Engineer: The target is a putative acetyltransferase, possibly just one domain of it: MEVIHDKVNNRFVINIDGLDSFVEYSLNEKEMNLYHTYTPPQLRGKGLAEKVVLSAIEYAKENSLKVIPSCSYVAVFMQRHPEYSELLK

The starting binder is a nanobody: EVQLVESGGGLVQAGGFLRLSCELRGSVSSTDGYAWFRQAPGKEREFVAGMSDKTYYKEFVKGRFTISRDNAKSTVYLQMSSLKPEDTAIYFCARWALELIGGSLKLGRYWGRGTQVTVSS

Folding the sequences together gives this model.
Amino acid sequence: MEVIHDKVNNRFVINIDGLDSFVEYSLNEKEMNLYHTYTPPQLRGKGLAEKVVLSAIEYAKENSLKVIPSCSYVAVFMQRHPEYSELLK
Amino acid sequence: EVQLVESGGGLVQAGGFLRLSCELRGSVSSTDGYAWFRQAPGKEREFVAGMSDKTYYKEFVKGRFTISRDNAKSTVYLQMSSLKPEDTAIYFCARWALELIGGSLKLGRYWGRGTQVTVSS
């Protein structure tokens, strides 16, 4: 399972059997706002939301972007991972 | 409201030991995340160590510093050993907590005032 950075739709996505698990973002100068996370019920319990969010966070780190954890999943992720706190706006 | 009060800083010789304490005052959740940051003069504040369900360390302190928590005392510690002059900085305790504000879950970030650590050669 590989996370794809879909720059056309501003999301990090994993597709399995035609179903998408993803995190969506908006980008404003040097800020990446992670505002919506979705995993289809059929794909739940496989850690896919964590994988797409982690990929987005690593992209922000590599590109010197600040992260705005607007959706609740990303807020929980950032709270559980203080090592990424340098990225918070 | 949770307050963070650091203590345990001071002057120490290179190679020495210090234990920093971060007392958590107020209502805290067992799921809160904690970290230590440091800021040397003229530099940006940088992550040192953090904990949630796991511990995390920056490479420059790995094997020398240990983060821990004593839930009975509501205190987070940073045990520092093999201290070097380049470890000289103000050390800050940080807490990340989820707060329900207006029906929305938000991430709050809280800082202590810092404690000075000075390592002489």
């Amino acid at each position: 399972m590989e996370v794809i950075h879909d720059k056309v739709n501003n999301r990090f996505v994993i597709n399995i059997d035609g179903l998408d698990s993803f995190v969506e973002y908006s980008l404003n100068e040097k800020e990446m706002n992670l505002y919506h996370t979705y995993t289809p019920p059929q794909l739940r319990g496989k850690g896919l939301a964590e994988k797409v969010v982690l990929s987005a966070i690593e992209y922000a780190k590599e590109n010197s972007l600040k992260v705005i954890p607007s959706c609740s999943y990303v807020a929980v992720f950032m709270q559980r991972h203080p090592e990424y706190s340098e990225l918070l706006k | 409201e949770v307050q963070l009060v650091e203590s345990g800083g001071g002057l120490v010789q290179a190679g020495g030991f210090l234990r920093l304490s971060c007392e958590l005052r107020g209502s805290v959740s067992s799921t809160d995340g904690y970290a230590w940051f440091r800021q040397a003069p003229g530099k940006e504040r940088e992550f040192v160590a953090g904990m949630s369900d796991k511990t995390y360390y920056k490479e420059f302190v790995k094997g020398r510093f240990t983060i821990s928590r004593d839930n009975a005392k509501s205190t987070v510690y940073l045990q520092m050993s093999s201290l070097k002059p380049e470890d000289t900085a103000i050390y800050f305790c940080a807490r990340w907590a989820l707060e329900l504000i207006g029906g929305s879950l938000k991430l709050g970030r809280y800082w202590g005032r810092g404690t000075q650590v000075t390592v002489s050669s």

Where do they meet?

Analyst: On a largely helical patch spanning target residues 69 to 89. Numbers outside that range are the nanobody's unless I say otherwise, and both chains are numbered sequentially, without an antibody scheme. CDR3 lies against A75, V76, M78, Q79 and L88, while CDR2 and framework F47 cover R80, P82, E83 and E86. Every structure and binding effect here is a computed prediction; none is a laboratory measurement. Each candidate is compared with the template, the best design so far.

Engineer: What does M51L/L98W do?

Analyst: The modelled interaction gets much weaker, and no reliable pose emerges. M51 in CDR2 only grazes P82, whereas L98 in CDR3 rests on A75, V76 and Q79. Tryptophan may be too bulky there, though the substitutions aren't separated.

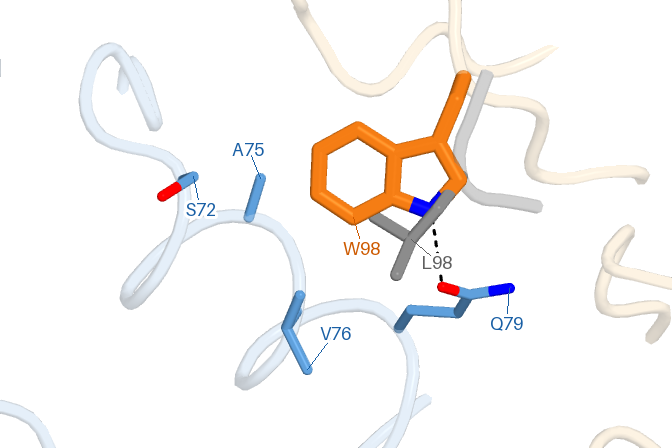
L98W beside target S72, A75, V76 and Q79, with the old side chain gray, the new one orange and target residues blue. Here and below, any dashes link polar atoms that lie close in one sampled model; some don't hold up in repeat predictions, and the text doesn't count them.

Engineer: And G33R/L107S?

Analyst: Predicted binding weakens sharply, again without a dependable pose. Serine gives up the leucine that CDR3 sets against A75, M78, Q79 and L88, and arginine adds bulk in CDR1 near Q79 and P82. Either could be responsible.

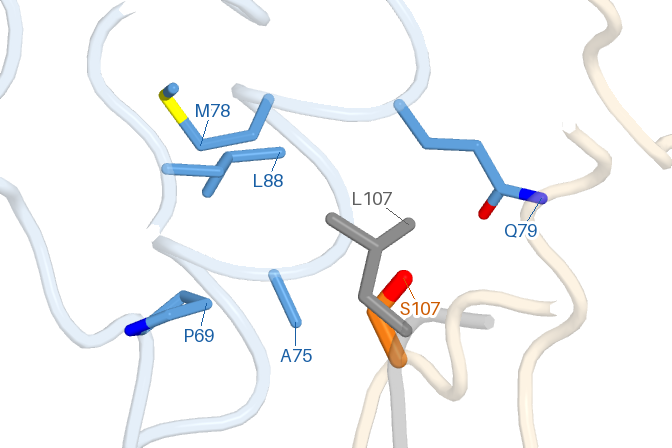
L107S with target P69, A75, M78, Q79 and L88.

Engineer: What about Y34K/W96L?

Analyst: The modelled interaction gets stronger, and this becomes the template. Position 34 in CDR1 merely brushes P82 either way. In CDR3, L96 keeps tryptophan's contacts with Q79 and S85, trades L88 for P82, and adds a backbone hydrogen bond to Q79. T31 loses its own bond to Q79, and L105 leaves S72. Leucine may fit more comfortably, but the gain belongs to the pair.

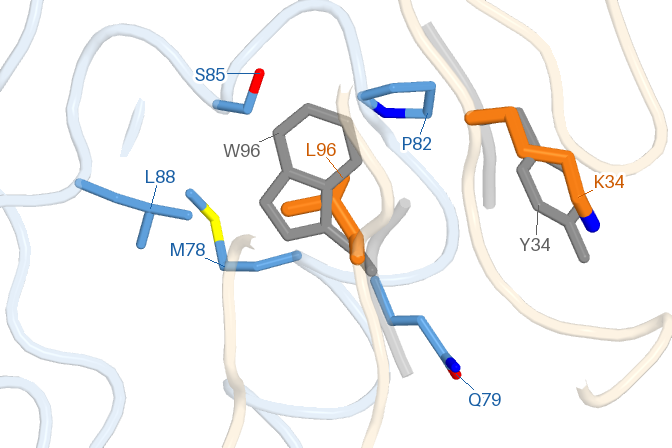
W96L and Y34K with target M78, Q79, P82, S85 and L88.

Engineer: How does L98F fare?

Analyst: It is much weaker in the model. Phenylalanine still touches A75, V76 and Q79, but L107 loses a contact it has in the template, with P69. The rigid ring may shift the loop.

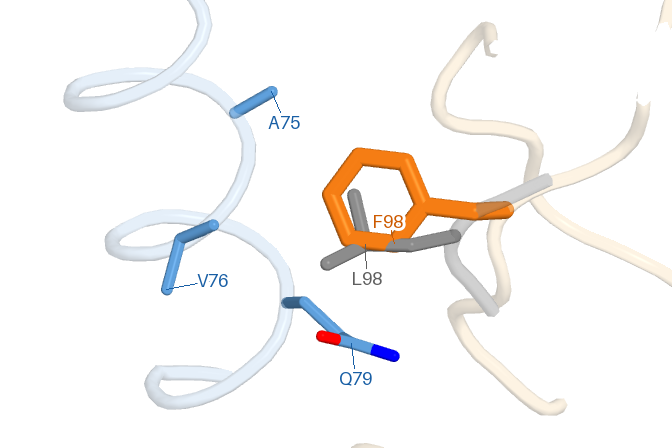
L98F against target A75, V76 and Q79.

Engineer: What happens with G33D/Y56F?

Analyst: The computed interaction weakens. D33 now rests on Q79, and F56 in CDR2 keeps tyrosine's contacts with P82 and E83. The contacts don't explain the drop; a confined charge or the missing hydroxyl might.

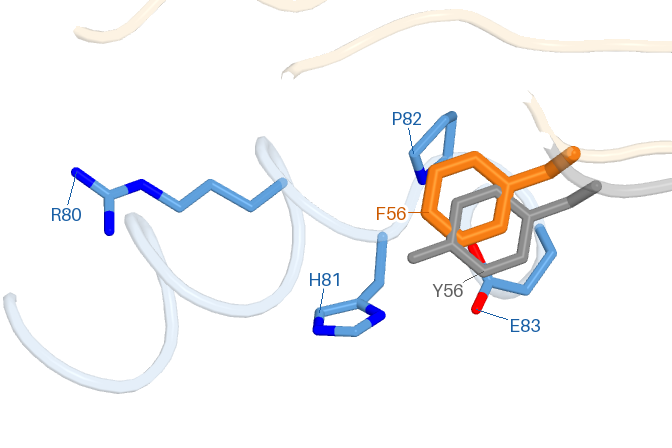
Y56F with target R80, H81, P82 and E83.

Engineer: And Y56L?

Analyst: Predicted binding gets weaker. Leucine touches E83 but not P82, although T31 regains its bond to Q79. A branched hydrocarbon probably suits this acidic spot less than a ring with a polar group.

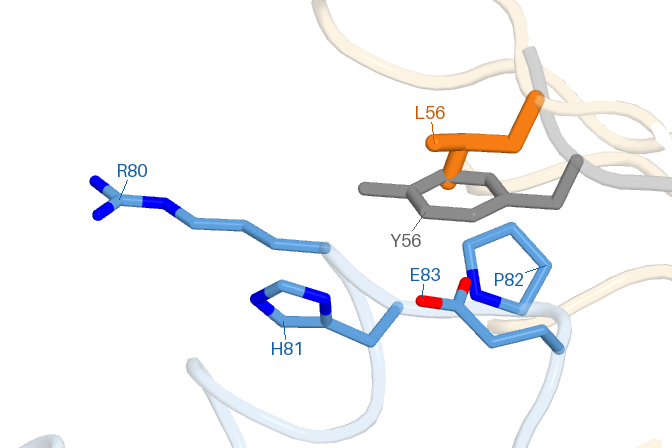
Y56L near target R80, H81, P82 and E83.

Engineer: What comes of G50R/R109K?

Analyst: A far weaker modelled interaction. R50 in CDR2 gains a salt bridge to E83, a hydrogen bond to H81 and contact with P82. But K109 in CDR3 only touches S85, losing arginine's hold on L88 and its hydrogen bonds to the S85 and L88 backbone. Framework F37 moves from S85 and E86 to P82, F47 loses its backbone bond to E86, and K58 nears the like-charged target K61. The new bridge seems to come with a displaced interface.

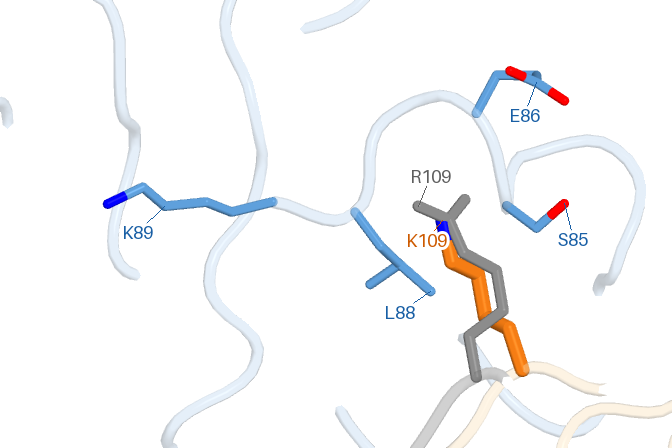
R109K with target S85, E86, L88 and K89.

Engineer: What about G50Q alone?

Analyst: Predicted binding weakens greatly, with no trustworthy pose. G50 sits just beside P82, so there may be no room for a long side chain.

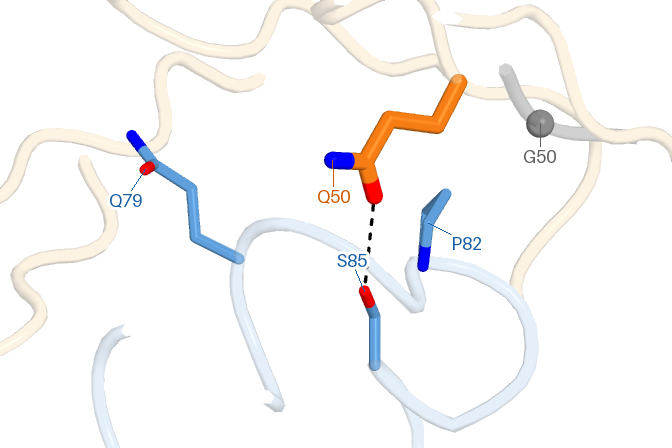
G50Q near target Q79, P82 and S85.

Engineer: And L96Q?

Analyst: The modelled interaction is weaker. Glutamine hydrogen-bonds to S85 and the M78 backbone, but leucine's bond to Q79 and its packing on Q79, P82 and S85 disappear. Nonpolar contact appears to be worth more here.

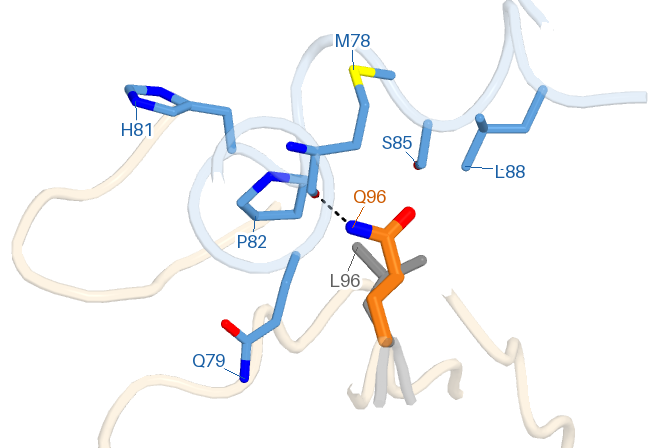
L96Q among target M78, Q79, H81, P82, S85 and L88.

Engineer: How about Y56H?

Analyst: Predicted strength is about the same, so the template stays. Histidine gives up P82 but keeps E83 and hydrogen-bonds to it, which may compensate. Meanwhile L105 returns to S72 and L96 loses its bond to Q79.

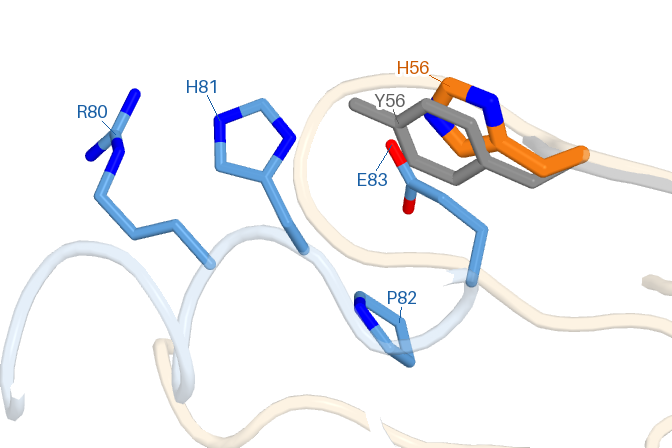
Y56H beside target R80, H81, P82 and E83.

Engineer: What does L98S do?

Analyst: It leaves the modelled interaction essentially unchanged and isn't kept. Serine swaps packing on A75, V76 and Q79 for hydrogen bonds to Q79. Again L105 gains S72 and L96 loses its Q79 bond. Position 98 apparently tolerates shrinking better than growing.

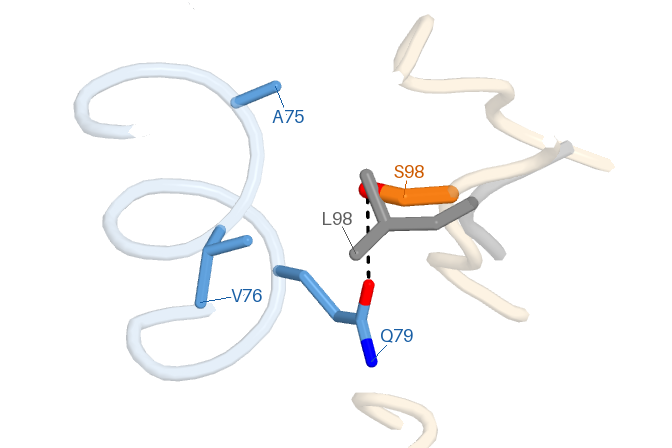
L98S with target A75, V76 and Q79.

Engineer: And G33A?

Analyst: The computed interaction strengthens, making this the template. Alanine settles against Q79, which glycine hardly reaches. L105 gains S72, while L96 stops packing on Q79. The methyl group probably fills a small gap and may steady CDR1.

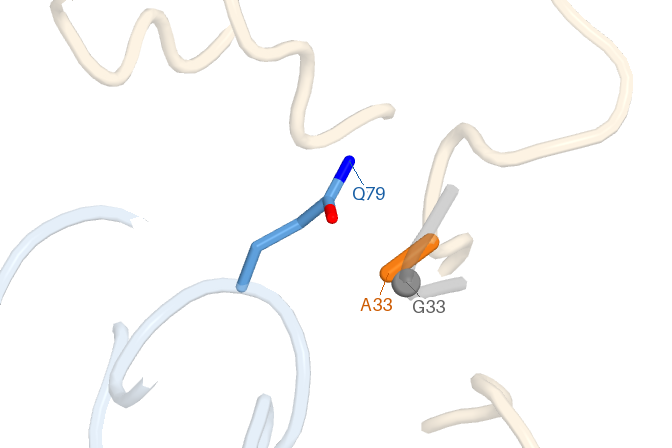
G33A next to target Q79.

Engineer: What about Y56N/L105A?

Analyst: Modelled binding gets far weaker. N56 keeps E83 but loses P82. In CDR3, A105 only skims S72 and A75, where leucine packs on S72 and makes a backbone hydrogen bond to it. L96 also shifts from S85 to Q79. Both substitutions remove contact, so the loss can't be assigned to one.

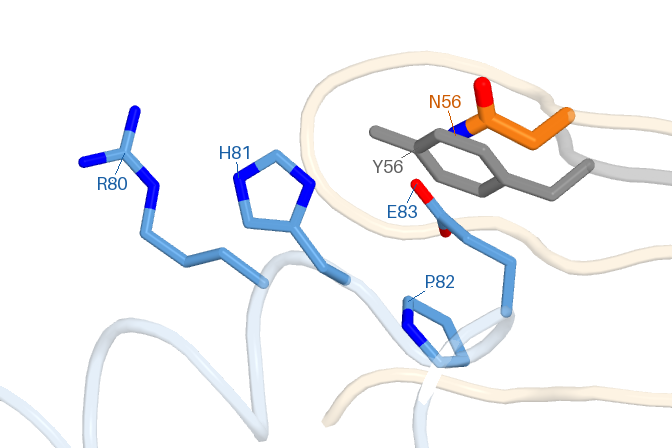
Y56N with target R80, H81, P82 and E83.

Engineer: And L98Y/S104T?

Analyst: The predicted interaction weakens drastically, leaving no convincing pose. S104 in CDR3 scarcely meets S72. Tyrosine against A75, V76 and Q79 is the likelier cause, given phenylalanine's result, but threonine isn't cleared.

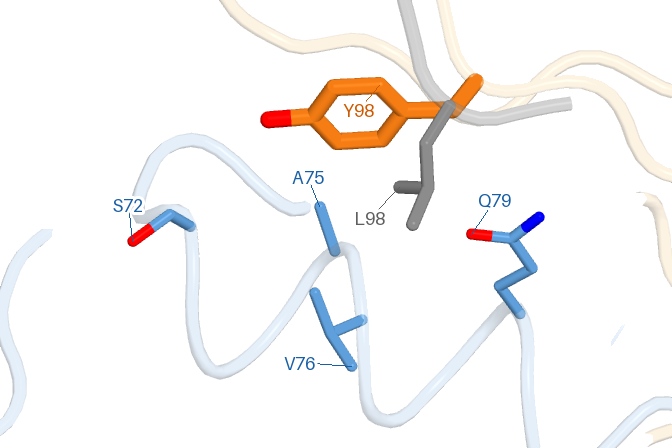
L98Y near target S72, A75, V76 and Q79.

Engineer: What happens with D53E?

Analyst: The modelled strength hardly moves, and the template stands. D53 in CDR2 forms a salt bridge with R80 in the starting design but only grazes it by now. Glutamate makes no lasting contact, so little seems to be at stake.

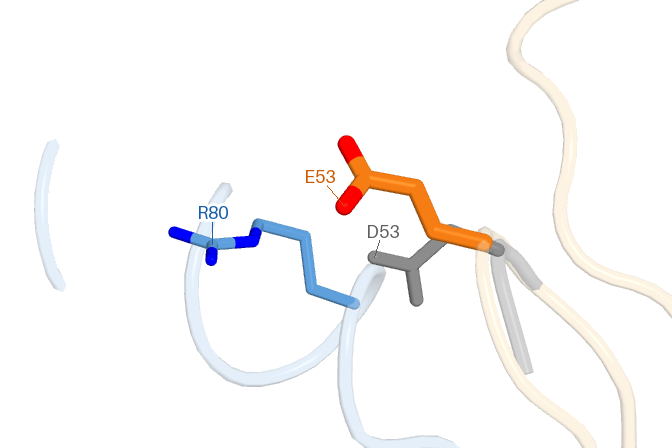
D53E near target R80.

Engineer: How does Y56F/L107R fare?

Analyst: Predicted binding is much weaker, with no credible pose. Position 56 loses its hydroxyl near E83, and arginine replaces a leucine nestled among P69, A75, M78, Q79 and L88. A charge in that mostly nonpolar hollow is a plausible cause, though it isn't isolated.

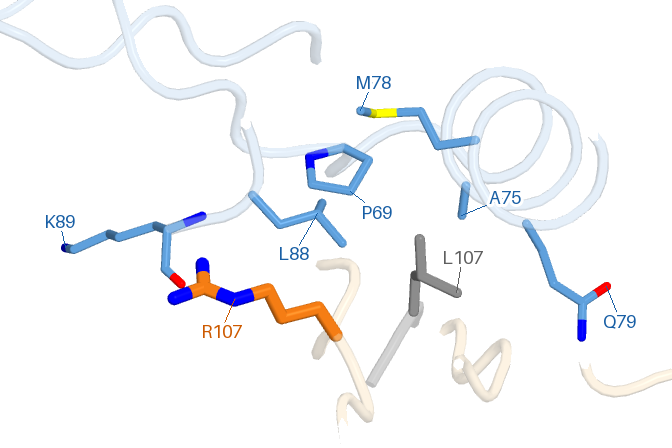
L107R, laid onto the earlier design's pose, with target P69, A75, M78, Q79, L88 and K89.

Engineer: And K34Y/D53E?

Analyst: The modelled interaction gets stronger, and both substitutions enter the template. K34 has no steady contact, the restored tyrosine just brushes P82, and E53 loses aspartate's slight touch on R80. Since D53E alone is neutral, the gain points to Y34 or the combination. The contacts don't explain it; tyrosine might support the nanobody's own loops.

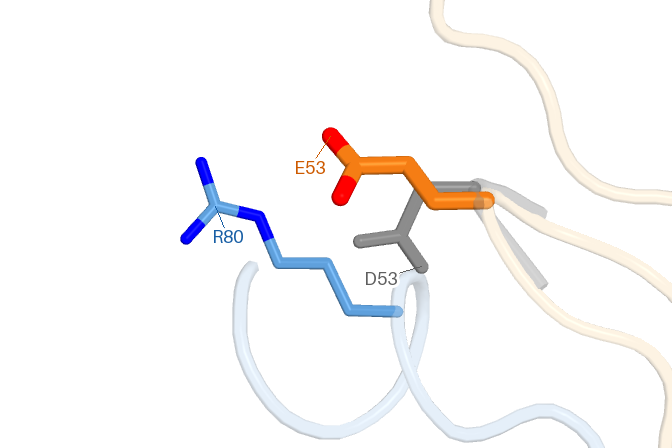
D53E beside target R80.

Engineer: What about K58L/A97W?

Analyst: In the model it binds far more weakly. Leucine removes the CDR2 salt bridge from K58 to E86, and F47 stops packing on E86. W97 in CDR3 adds bulk yet only grazes Q79, as alanine does. Losing the hold on E86 may matter, but tryptophan could contribute.

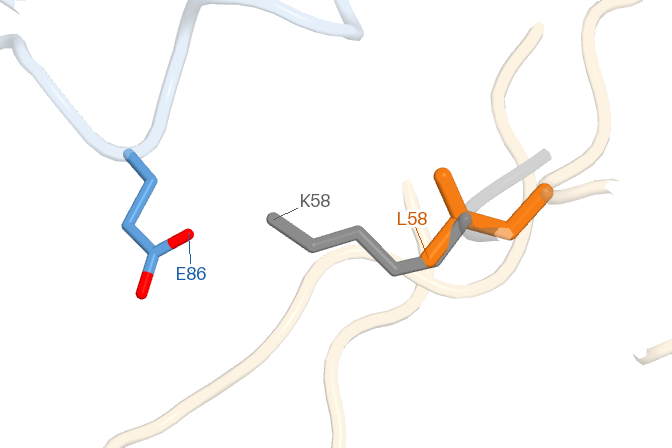
K58L with target E86.

Engineer: And G50E?

Analyst: The computed interaction gets much weaker, and no pose is reliable. Glutamate puts a long side chain beside P82 and a negative charge near E83. Since neutral glutamine also fares badly, crowding is the simpler explanation.

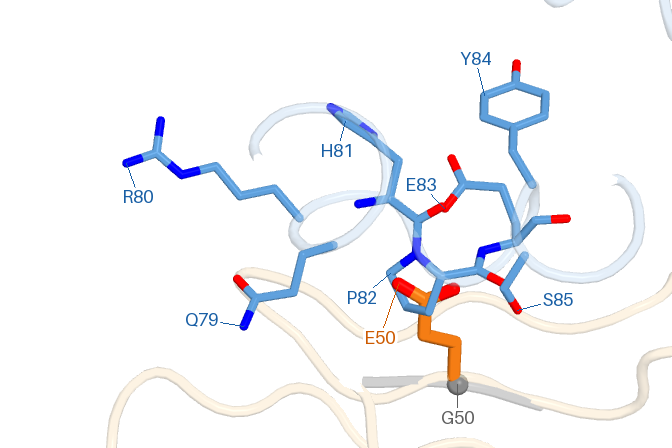
G50E, laid onto the earlier design's pose, with target Q79, R80, H81, P82, E83 and S85.

Engineer: Which design comes out best overall?

Analyst: The one carrying G33A/D53E/W96L, with Y34 restored: EVQLVESGGGLVQAGGFLRLSCELRGSVSSTDAYAWFRQAPGKEREFVAGMSEKTYYKEFVKGRFTISRDNAKSTVYLQMSSLKPEDTAIYFCARLALELIGGSLKLGRYWGRGTQVTVSS

Its modelled interaction is far stronger than the starting design's, and its interface is predicted with confidence.

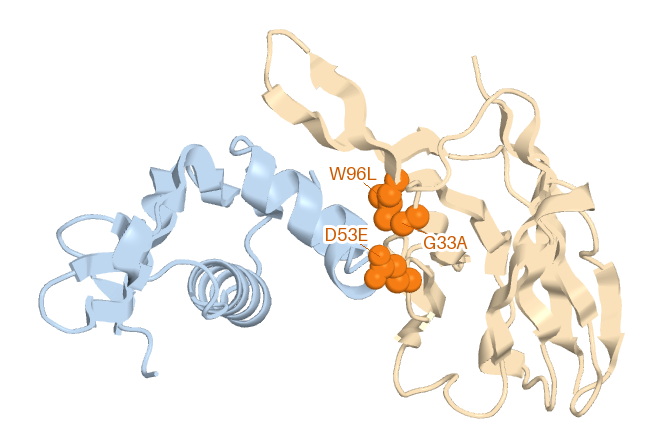
The whole final complex, with the target pale blue, the nanobody pale orange and side chains that differ from the start as orange spheres.

Engineer: What does this target want from a binder?

Analyst: The predictions favor modest nonpolar side chains along the helical face: A33 on Q79, L96 on P82 and S85, L98 on A75 and V76, L105 on S72, and L107 among A75, M78, Q79 and L88. Serine is also tolerated at 98. Position 56 does best with a polar ring, tyrosine or histidine, against E83, and Y34 appears preferable to lysine.

Around that core, the favored design keeps F37 and F47 against E86, K58 in a salt bridge with it, and R109 bonded to the backbone of S85, L88 and K89. T31 and L96 hydrogen-bond to Q79, and S52 to the R80 backbone. The case for K58, L105, L107 and R109 rests on contacts and paired substitutions, so it is less certain.

The predictions favor keeping glycine at 50 and avoiding aromatics at 98, glutamine at 96 and, more tentatively, charges at 33 or 107. An added hydrogen bond or salt bridge is not expected to help if it costs the close fit.